# Antibody Fv variants against a Bacillota nucleotidyltransferase

Target, a nucleotidyltransferase from Bacillota: MTKKYIMFLEDILKCIDKIEEYTKGMDFEKFRNNQLVIDAVIRNLEVIGEASKYVPDEIRESYPSVPWKSMIGLRNILIHEYFGIDEEIVWEIVSSDLKKIKPVIEEIIRNS

Starting Fv, numbered sequentially along each chain: VH: EVQLQESGPSLVKPSQTLSLTCSVTGDSVSRSPWSWIRKFPGNKLEYMGYISKNGKTYYHPSLKSRISITRDTSKNQHYLQLSSVTTEDTATYYCANGLLMYWGEGTLVTVSA VL: DIVLTQSPATLSVTPGDSVSLSCRASQSVDVLLHWYQQKSHESPRLLIKYLSFLMSGIPSRFSGSGSGTDFTLSINSVETEDFGMYFCQQKDSPPVTFGGGTKLEIK

Modelled complex:
Amino acid sequence: MTKKYIMFLEDILKCIDKIEEYTKGMDFEKFRNNQLVIDAVIRNLEVIGEASKYVPDEIRESYPSVPWKSMIGLRNILIHEYFGIDEEIVWEIVSSDLKKIKPVIEEIIRNS
Amino acid sequence: EVQLQESGPSLVKPSQTLSLTCSVTGDSVSRSPWSWIRKFPGNKLEYMGYISKNGKTYYHPSLKSRISITRDTSKNQHYLQLSSVTTEDTATYYCANGLLMYWGEGTLVTVSA
Amino acid sequence: DIVLTQSPATLSVTPGDSVSLSCRASQSVDVLLHWYQQKSHESPRLLIKYLSFLMSGIPSRFSGSGSGTDFTLSINSVETEDFGMYFCQQKDSPPVTFGGGTKLEIK
């Protein structure tokens, strides 16, 4: 079996790196006041969600600490029209969730 | 750190209007959505509604004719009004942010003659 | 309205046990399901947002899983501070609804 899924894991890492760069030196107050950064972060989170769809179930089951289904659902989380985009949820994902996820994605690539 | 505190009467008579205040520190009331939730005796939670950062409101359909959620940016407070109360409105009332990440301590309101 | 049915109503365990709490939705809520803990005399506390994103400060022994209509909150090696009420909540479709709760109590 070819390991084509590694490309998607690398896409996830690339998007995390971009988000870290865009939010460097920010707290939530600065983030919520910068619509350009918010839009750029949302775009990269959507790409993370799309790339996550192509990670095989075997890999997902071996690394259950990564919230694979929630990541796949990121687009629906971010653009749900009834409540709109809540900058606070975007910030929580960026400031906490991605930091926990990144080293595990790196580990998957190393072990592949 | 966002903190929320409910205040208002603990006893309200049937047919009166229940009025509660949520005081917010650590965020501006105009920059976030704010929610009201209540917990009935027996541990049932009901989401009552919210006010968006743009001032638009959403109310639970069963409460729509009786509920009003408003805010005052100069006092950094938001408010719940529930009219025509009955004993079935006896509950602990919580204010919270829109993500329900930050909750107030809750205030028990008893509706009794 | 989307009805969330939690089971069991009460779960009695010894500290150190691992447990799973169930929440079933009357229709799909995708990943838009959240878990709250409420201890006696405290306000609800958000544990897990959007199926399985663990909130900051929540111990890693908590995890969420499932999809669509069937959801599980798992606690590996229950500690004494974990006893209390657990509620699921959906935000997919108005009105926002909560499950009826599961009481986690010491055996």

All structures and binding outcomes here come from computation, not measurement.

## 1. Light-chain F53I

The model suggests that light-chain F53I greatly loosens binding relative to the starting design, the initial baseline. In CDR-L2, F53 rests against target P67, S70, L74 and D97. With isoleucine, no reliable bound arrangement emerges, perhaps because a branched side chain cannot replace the flat ring.

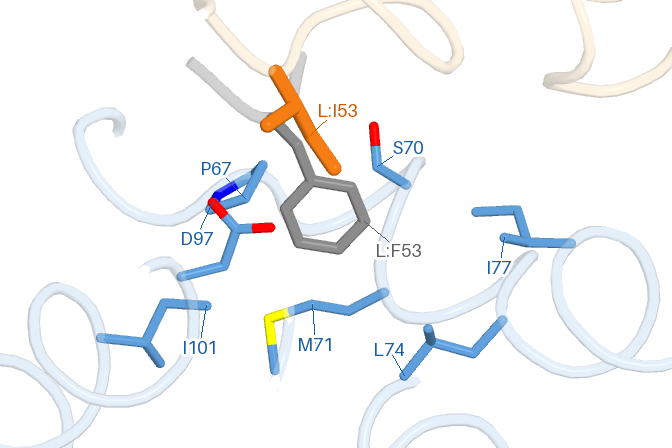
Light-chain F53I with target P67, S70, L74 and D97, showing the old side chain in gray, the new in orange and the target in blue. Dashes in these pictures mark polar contacts in a single prediction; some don't hold up in repeat predictions, and the text doesn't count them.

## 2. Heavy-chain Y102H

For heavy-chain Y102H, the predicted outcome is a gain over the baseline. The CDR-H3 tyrosine only grazes target E88, whereas histidine hydrogen-bonds to it. The shorter ring probably positions a donor better for the carboxylate. This candidate becomes the baseline.

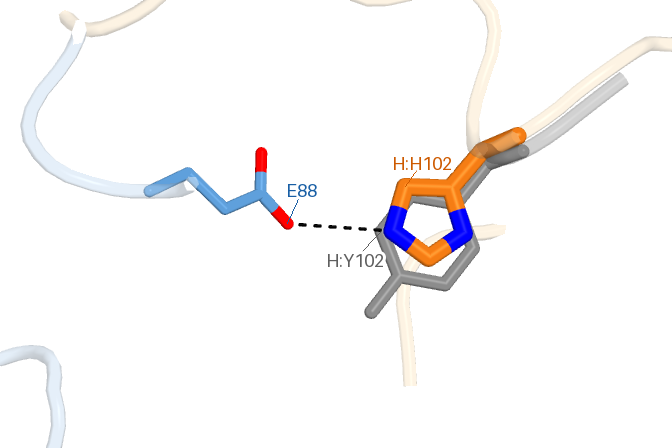
Heavy-chain Y102H with target E88.

## 3. Light-chain V96A

According to the prediction, light-chain V96A binds about as well as the baseline. Valine in CDR-L3 lies against target Y82, which alanine scarcely reaches, so this contact appears to contribute little. Valine stays.

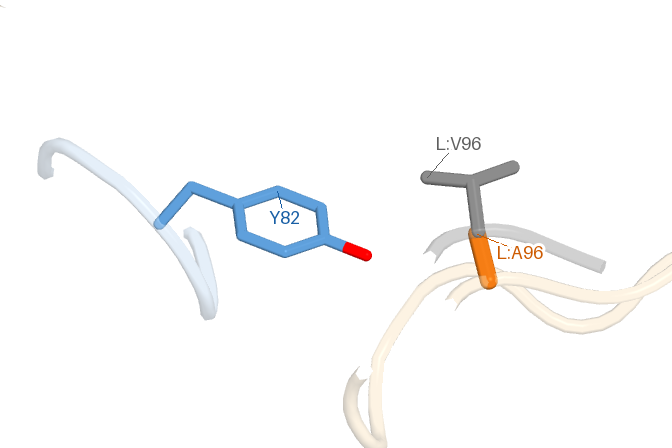
Light-chain V96A with target Y82.

## 4. Heavy-chain Y58R and light-chain D30P+L32I+F53L

Heavy-chain Y58R with light-chain D30P+L32I+F53L seems, in the model, to hurt binding. Heavy-chain R58 gives up most of the tyrosine's contact with target Y82. On the light chain, P30 loses the hydrogen bond to target N76, I32 leaves target I77, and L53 no longer reaches target M71 or L74. New contacts between light-chain S67 and target K69 apparently do not compensate. No single mutation can be blamed, and none is kept.

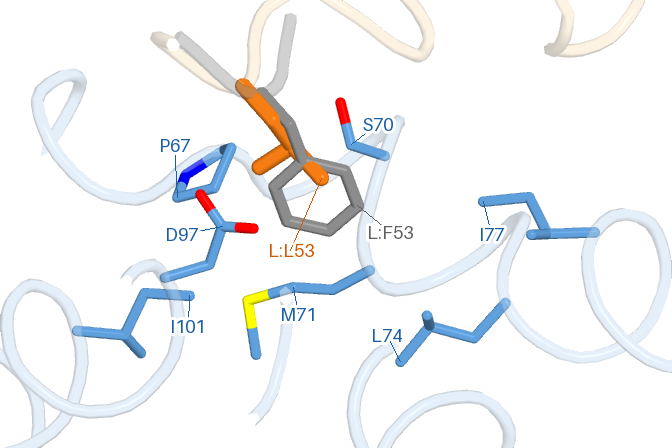
Light-chain F53L with target P67, S70, M71, L74 and D97.

## 5. Heavy-chain Y50T and light-chain L32I

The predicted effect of heavy-chain Y50T with light-chain L32I is reduced binding. In CDR-H2, the smaller threonine retains target F83 but loses Y82, and heavy-chain N97 loses its hydrogen bond to target E88. Light-chain I32 still touches target I77 here. Lost aromatic contact is a plausible cause, but is not isolated. The baseline stands.

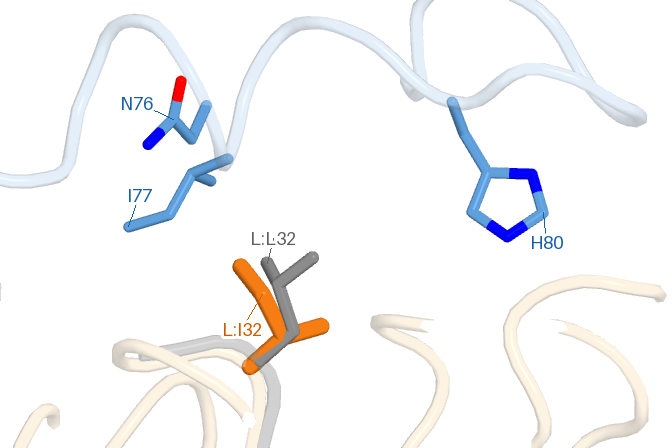
Light-chain L32I with target N76, I77 and H80.

## 6. Light-chain Y50S

The light-chain Y50S variant is computed to bind worse than the baseline. This CDR-L2 position keeps its backbone hydrogen bond to target S70 and its contact with I77, but serine falls short of I89. The tyrosine ring likely fills the space between these helical isoleucines better, and it is retained.

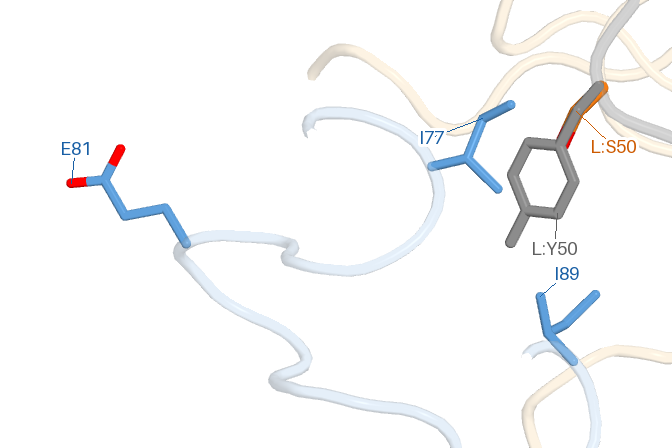
Light-chain Y50S with target I77, E81 and I89.

## 7. Light-chain S52G+K91Q

The modeled complex suggests that light-chain S52G+K91Q tightens binding. Glycine in CDR-L2 gives up a side-chain hydrogen bond to target S70 but keeps the backbone one. Glutamine in CDR-L3 meets target F83 as lysine does, and light-chain S67 gains contact with target K69. Removing a charge beside a hydrophobic ring may help, although the contacts do not clearly explain the result. Both mutations enter the baseline.

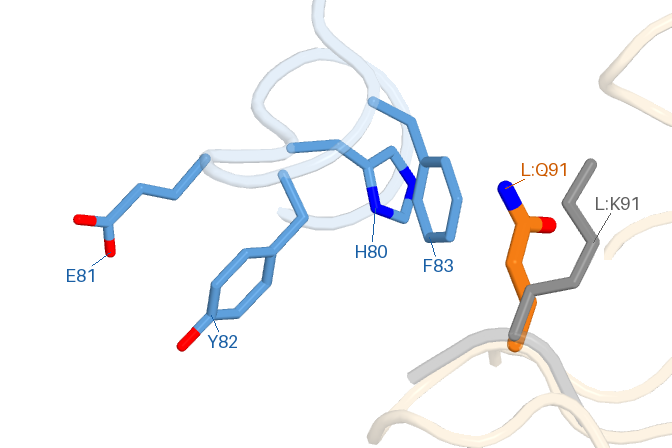
Light-chain K91Q with target H80, E81, Y82 and F83.

## 8. Heavy-chain P33Y+M101R and light-chain D92K+P94I

For heavy-chain P33Y+M101R with light-chain D92K+P94I, the computed outcome is a gain. Heavy-chain P33 in CDR-H1 has no persistent target contact, whereas tyrosine lies against target F83 and hydrogen-bonds to its backbone. Heavy-chain R101 trades methionine's contact with target I89 for salt bridges to E88 and E92, suiting this acidic helix.

Light-chain position 92 has no lasting contact either way, and I94 touches target Y82 as proline does. Light-chain V96 gains target F83, while heavy-chain S32 loses its hydrogen bond to target R32. The heavy-chain mutations offer the likeliest explanation, but neither is isolated. All four carry forward.

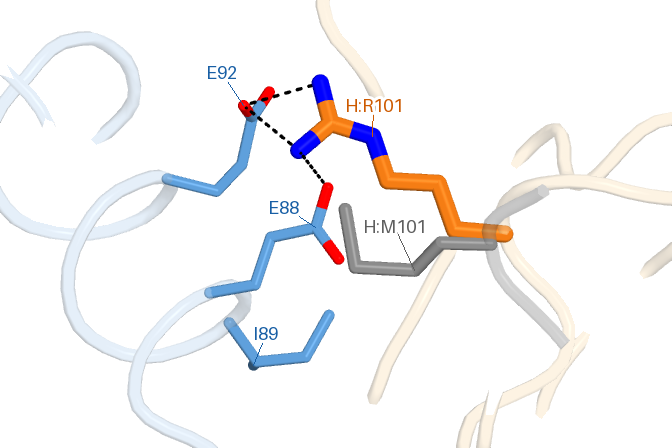
Heavy-chain M101R with target E88, I89 and E92.

## 9. Heavy-chain D27S+Y50F and light-chain L32Y+Y50D

According to the prediction, heavy-chain D27S+Y50F with light-chain L32Y+Y50D binds far worse than the baseline. On the heavy chain, S27 forfeits the salt bridge to target R32, and F50 lacks the hydroxyl that bonds to the target Y82 backbone. On the light chain, Y32 shifts from target I77 to N76 and H80, while D50 loses target I89 and puts a charge beside I77. Any of these could contribute, and the candidate is dropped.

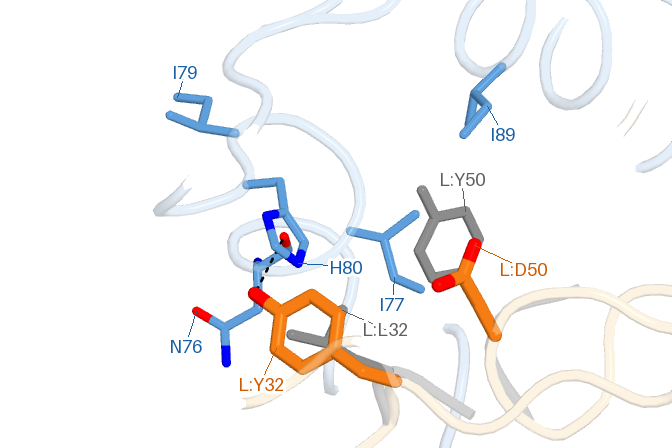
Light-chain L32Y+Y50D with target N76, I77, H80 and I89.

## 10. Heavy-chain L99F and light-chain L54W

In the model, heavy-chain L99F with light-chain L54W appears to hurt binding. The CDR-H3 phenylalanine keeps target D86 but exchanges I89 for F83. The CDR-L2 tryptophan loses the backbone hydrogen bond to target K100 and only brushes E92, D97 and K100. The added bulk may fit poorly at either site, and both leucines stay.

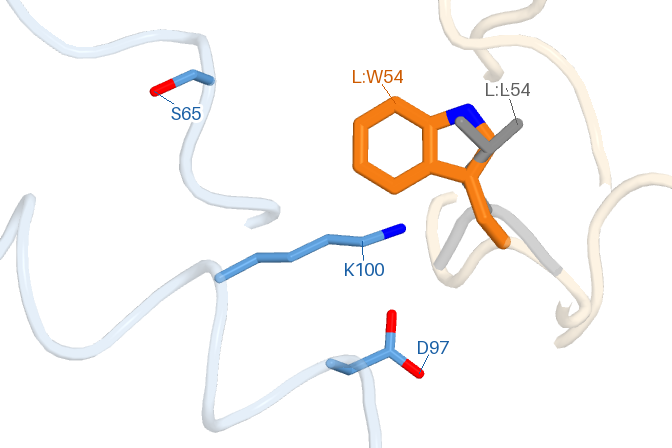
Light-chain L54W with target S65, D97 and K100.

## 11. Heavy-chain R31Q+Y33W and light-chain F53W+I94V

The prediction for heavy-chain R31Q+Y33W with light-chain F53W+I94V is reduced binding. Heavy-chain Q31 loses the salt bridge to target E29 and the hydrogen bond to N33, while W33 no longer bonds to the target F83 backbone. Light-chain W53 exchanges target I77 for I93, and V94 keeps target Y82. Light-chain D30 and L54 also lose their hydrogen bonds to the target. The combined polar losses probably matter, and the baseline is unchanged.

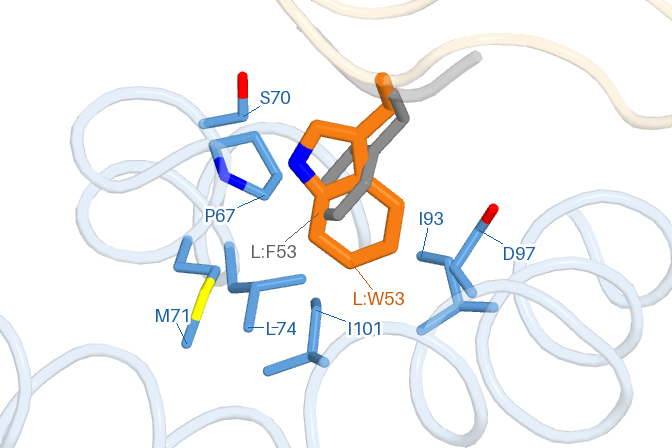
Light-chain F53W with target P67, S70, M71, L74, I93 and D97.

## 12. Heavy-chain Y50N+K53T+L99K and light-chain L51R

The variant with heavy-chain Y50N+K53T+L99K and light-chain L51R is expected to bind much worse. Heavy-chain N50 loses target F83, and T53 loses the salt bridge to target E87. Heavy-chain K99 bridges to E87 instead and bonds to the target I85 backbone, but leaves I89. Light-chain R51 trades target K69 for a hydrogen bond to S70. The whole Fv shifts, and heavy-chain R31 and Y33 lose backbone hydrogen bonds with the target. The new polar contacts apparently cannot offset this disruption, and nothing is kept.

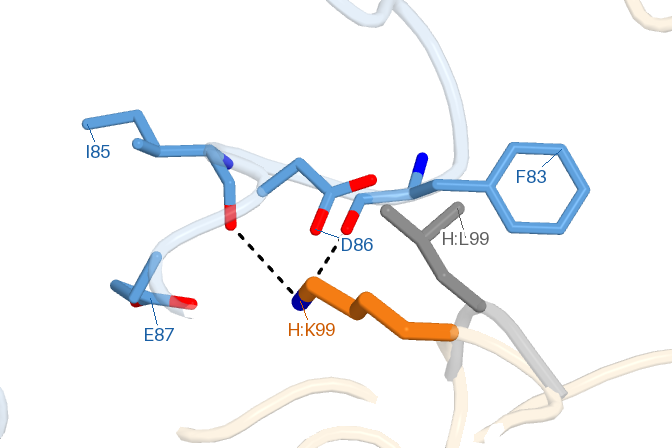
Heavy-chain L99K with target F83, I85, D86 and E87, with the old binder overlaid on the new pose.

## 13. Light-chain Y50I

The model suggests that light-chain Y50I loosens binding sharply. Isoleucine preserves the contacts with target S70, I77 and I89, so these do not explain the result. Elsewhere, light-chain K49, F53 and G66 lose contacts with target E92, I77 and K69, respectively. Taken with the serine and aspartate variants, this suggests that the ring's shape matters beyond hydrophobicity alone. Tyrosine stays.

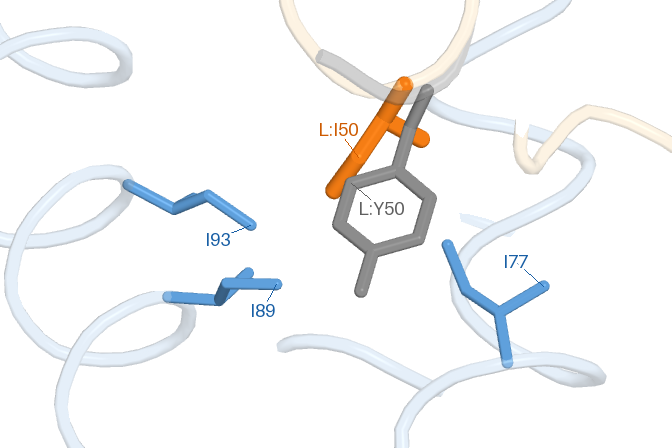
Light-chain Y50I with target I77, I89 and I93.

## 14. Light-chain L51A

For light-chain L51A, the predicted outcome is a wash. The CDR-L2 leucine lies against target K69, whereas alanine only skims S70. Light-chain L54 and G66 also lose backbone hydrogen bonds to target K100 and K69, which suggests that these contacts are dispensable here. The baseline keeps leucine.

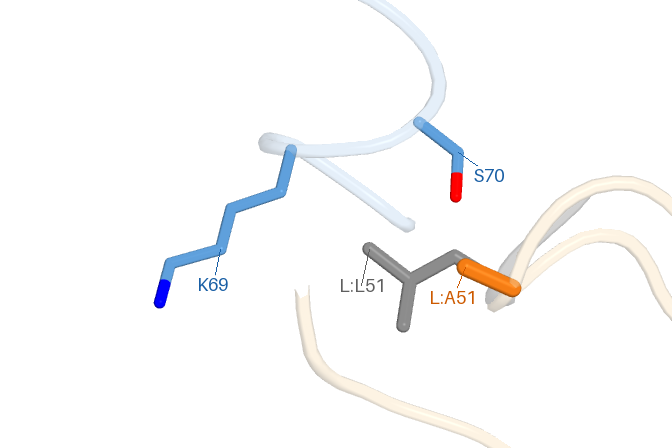
Light-chain L51A with target K69 and S70.

## 15. Light-chain V31P

According to the prediction, light-chain V31P binds worse than the baseline. Proline keeps valine's contacts with target G73 and I77 and adds N76. However, neighboring light-chain D30 loses its hydrogen bond to N76, and light-chain F53 and G66 lose contacts with target M71 and K69. Proline's rigid backbone may distort CDR-L1, and valine is retained.

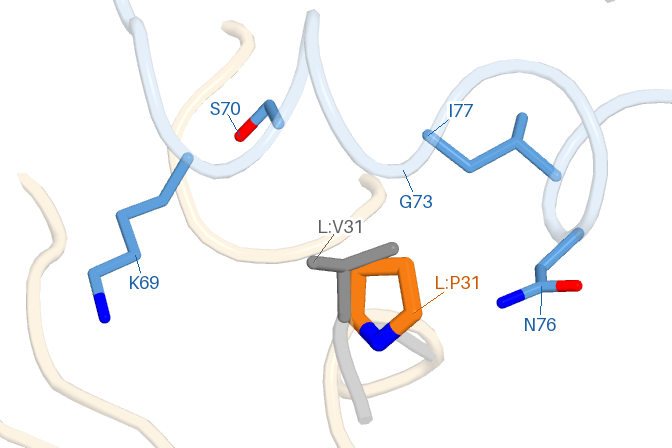
Light-chain V31P with target K69, S70, G73, N76 and I77.

## Final design and target preferences

Candidate 8 is the best overall and is predicted to bind far better than the start. It carries heavy-chain P33Y+M101R+Y102H and light-chain S52G+K91Q+D92K+P94I.

Final sequence: VH: EVQLQESGPSLVKPSQTLSLTCSVTGDSVSRSYWSWIRKFPGNKLEYMGYISKNGKTYYHPSLKSRISITRDTSKNQHYLQLSSVTTEDTATYYCANGLLRHWGEGTLVTVSA VL: DIVLTQSPATLSVTPGDSVSLSCRASQSVDVLLHWYQQKSHESPRLLIKYLGFLMSGIPSRFSGSGSGTDFTLSINSVETEDFGMYFCQQQKSIPVTFGGGTKLEIK

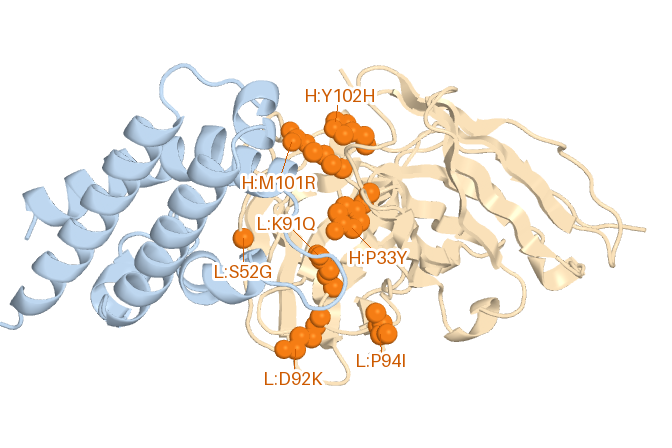
The final complex, with the target in pale blue, the binder in pale orange and side chains that differ from the start as orange spheres.

The predictions favor aromatic side chains against the target's helical surface: light-chain Y50 across target I77 and I89, and light-chain F53 against target P67, M71 and L74. Isoleucine at either position causes a large predicted loss. The acidic target patch of E87, E88 and E92 suits cations and hydrogen-bond donors, supplied by heavy-chain K53, R101 and H102, although only the histidine's benefit is isolated.

Grouped mutations give more tentative support to heavy-chain tyrosines at 33 and 50, whose rings meet target F83 and whose hydroxyls reach the backbone of the target's Y82–F83 loop. The same caution applies to heavy-chain D27 and R31, which complement the charges of target R32 and E29.

Light-chain positions 51 and 96 each tolerate alanine in the baselines tested. The predictions disfavor replacing light-chain Y50 or F53, placing proline at light-chain 31, and combinations that give up established salt bridges and hydrogen bonds.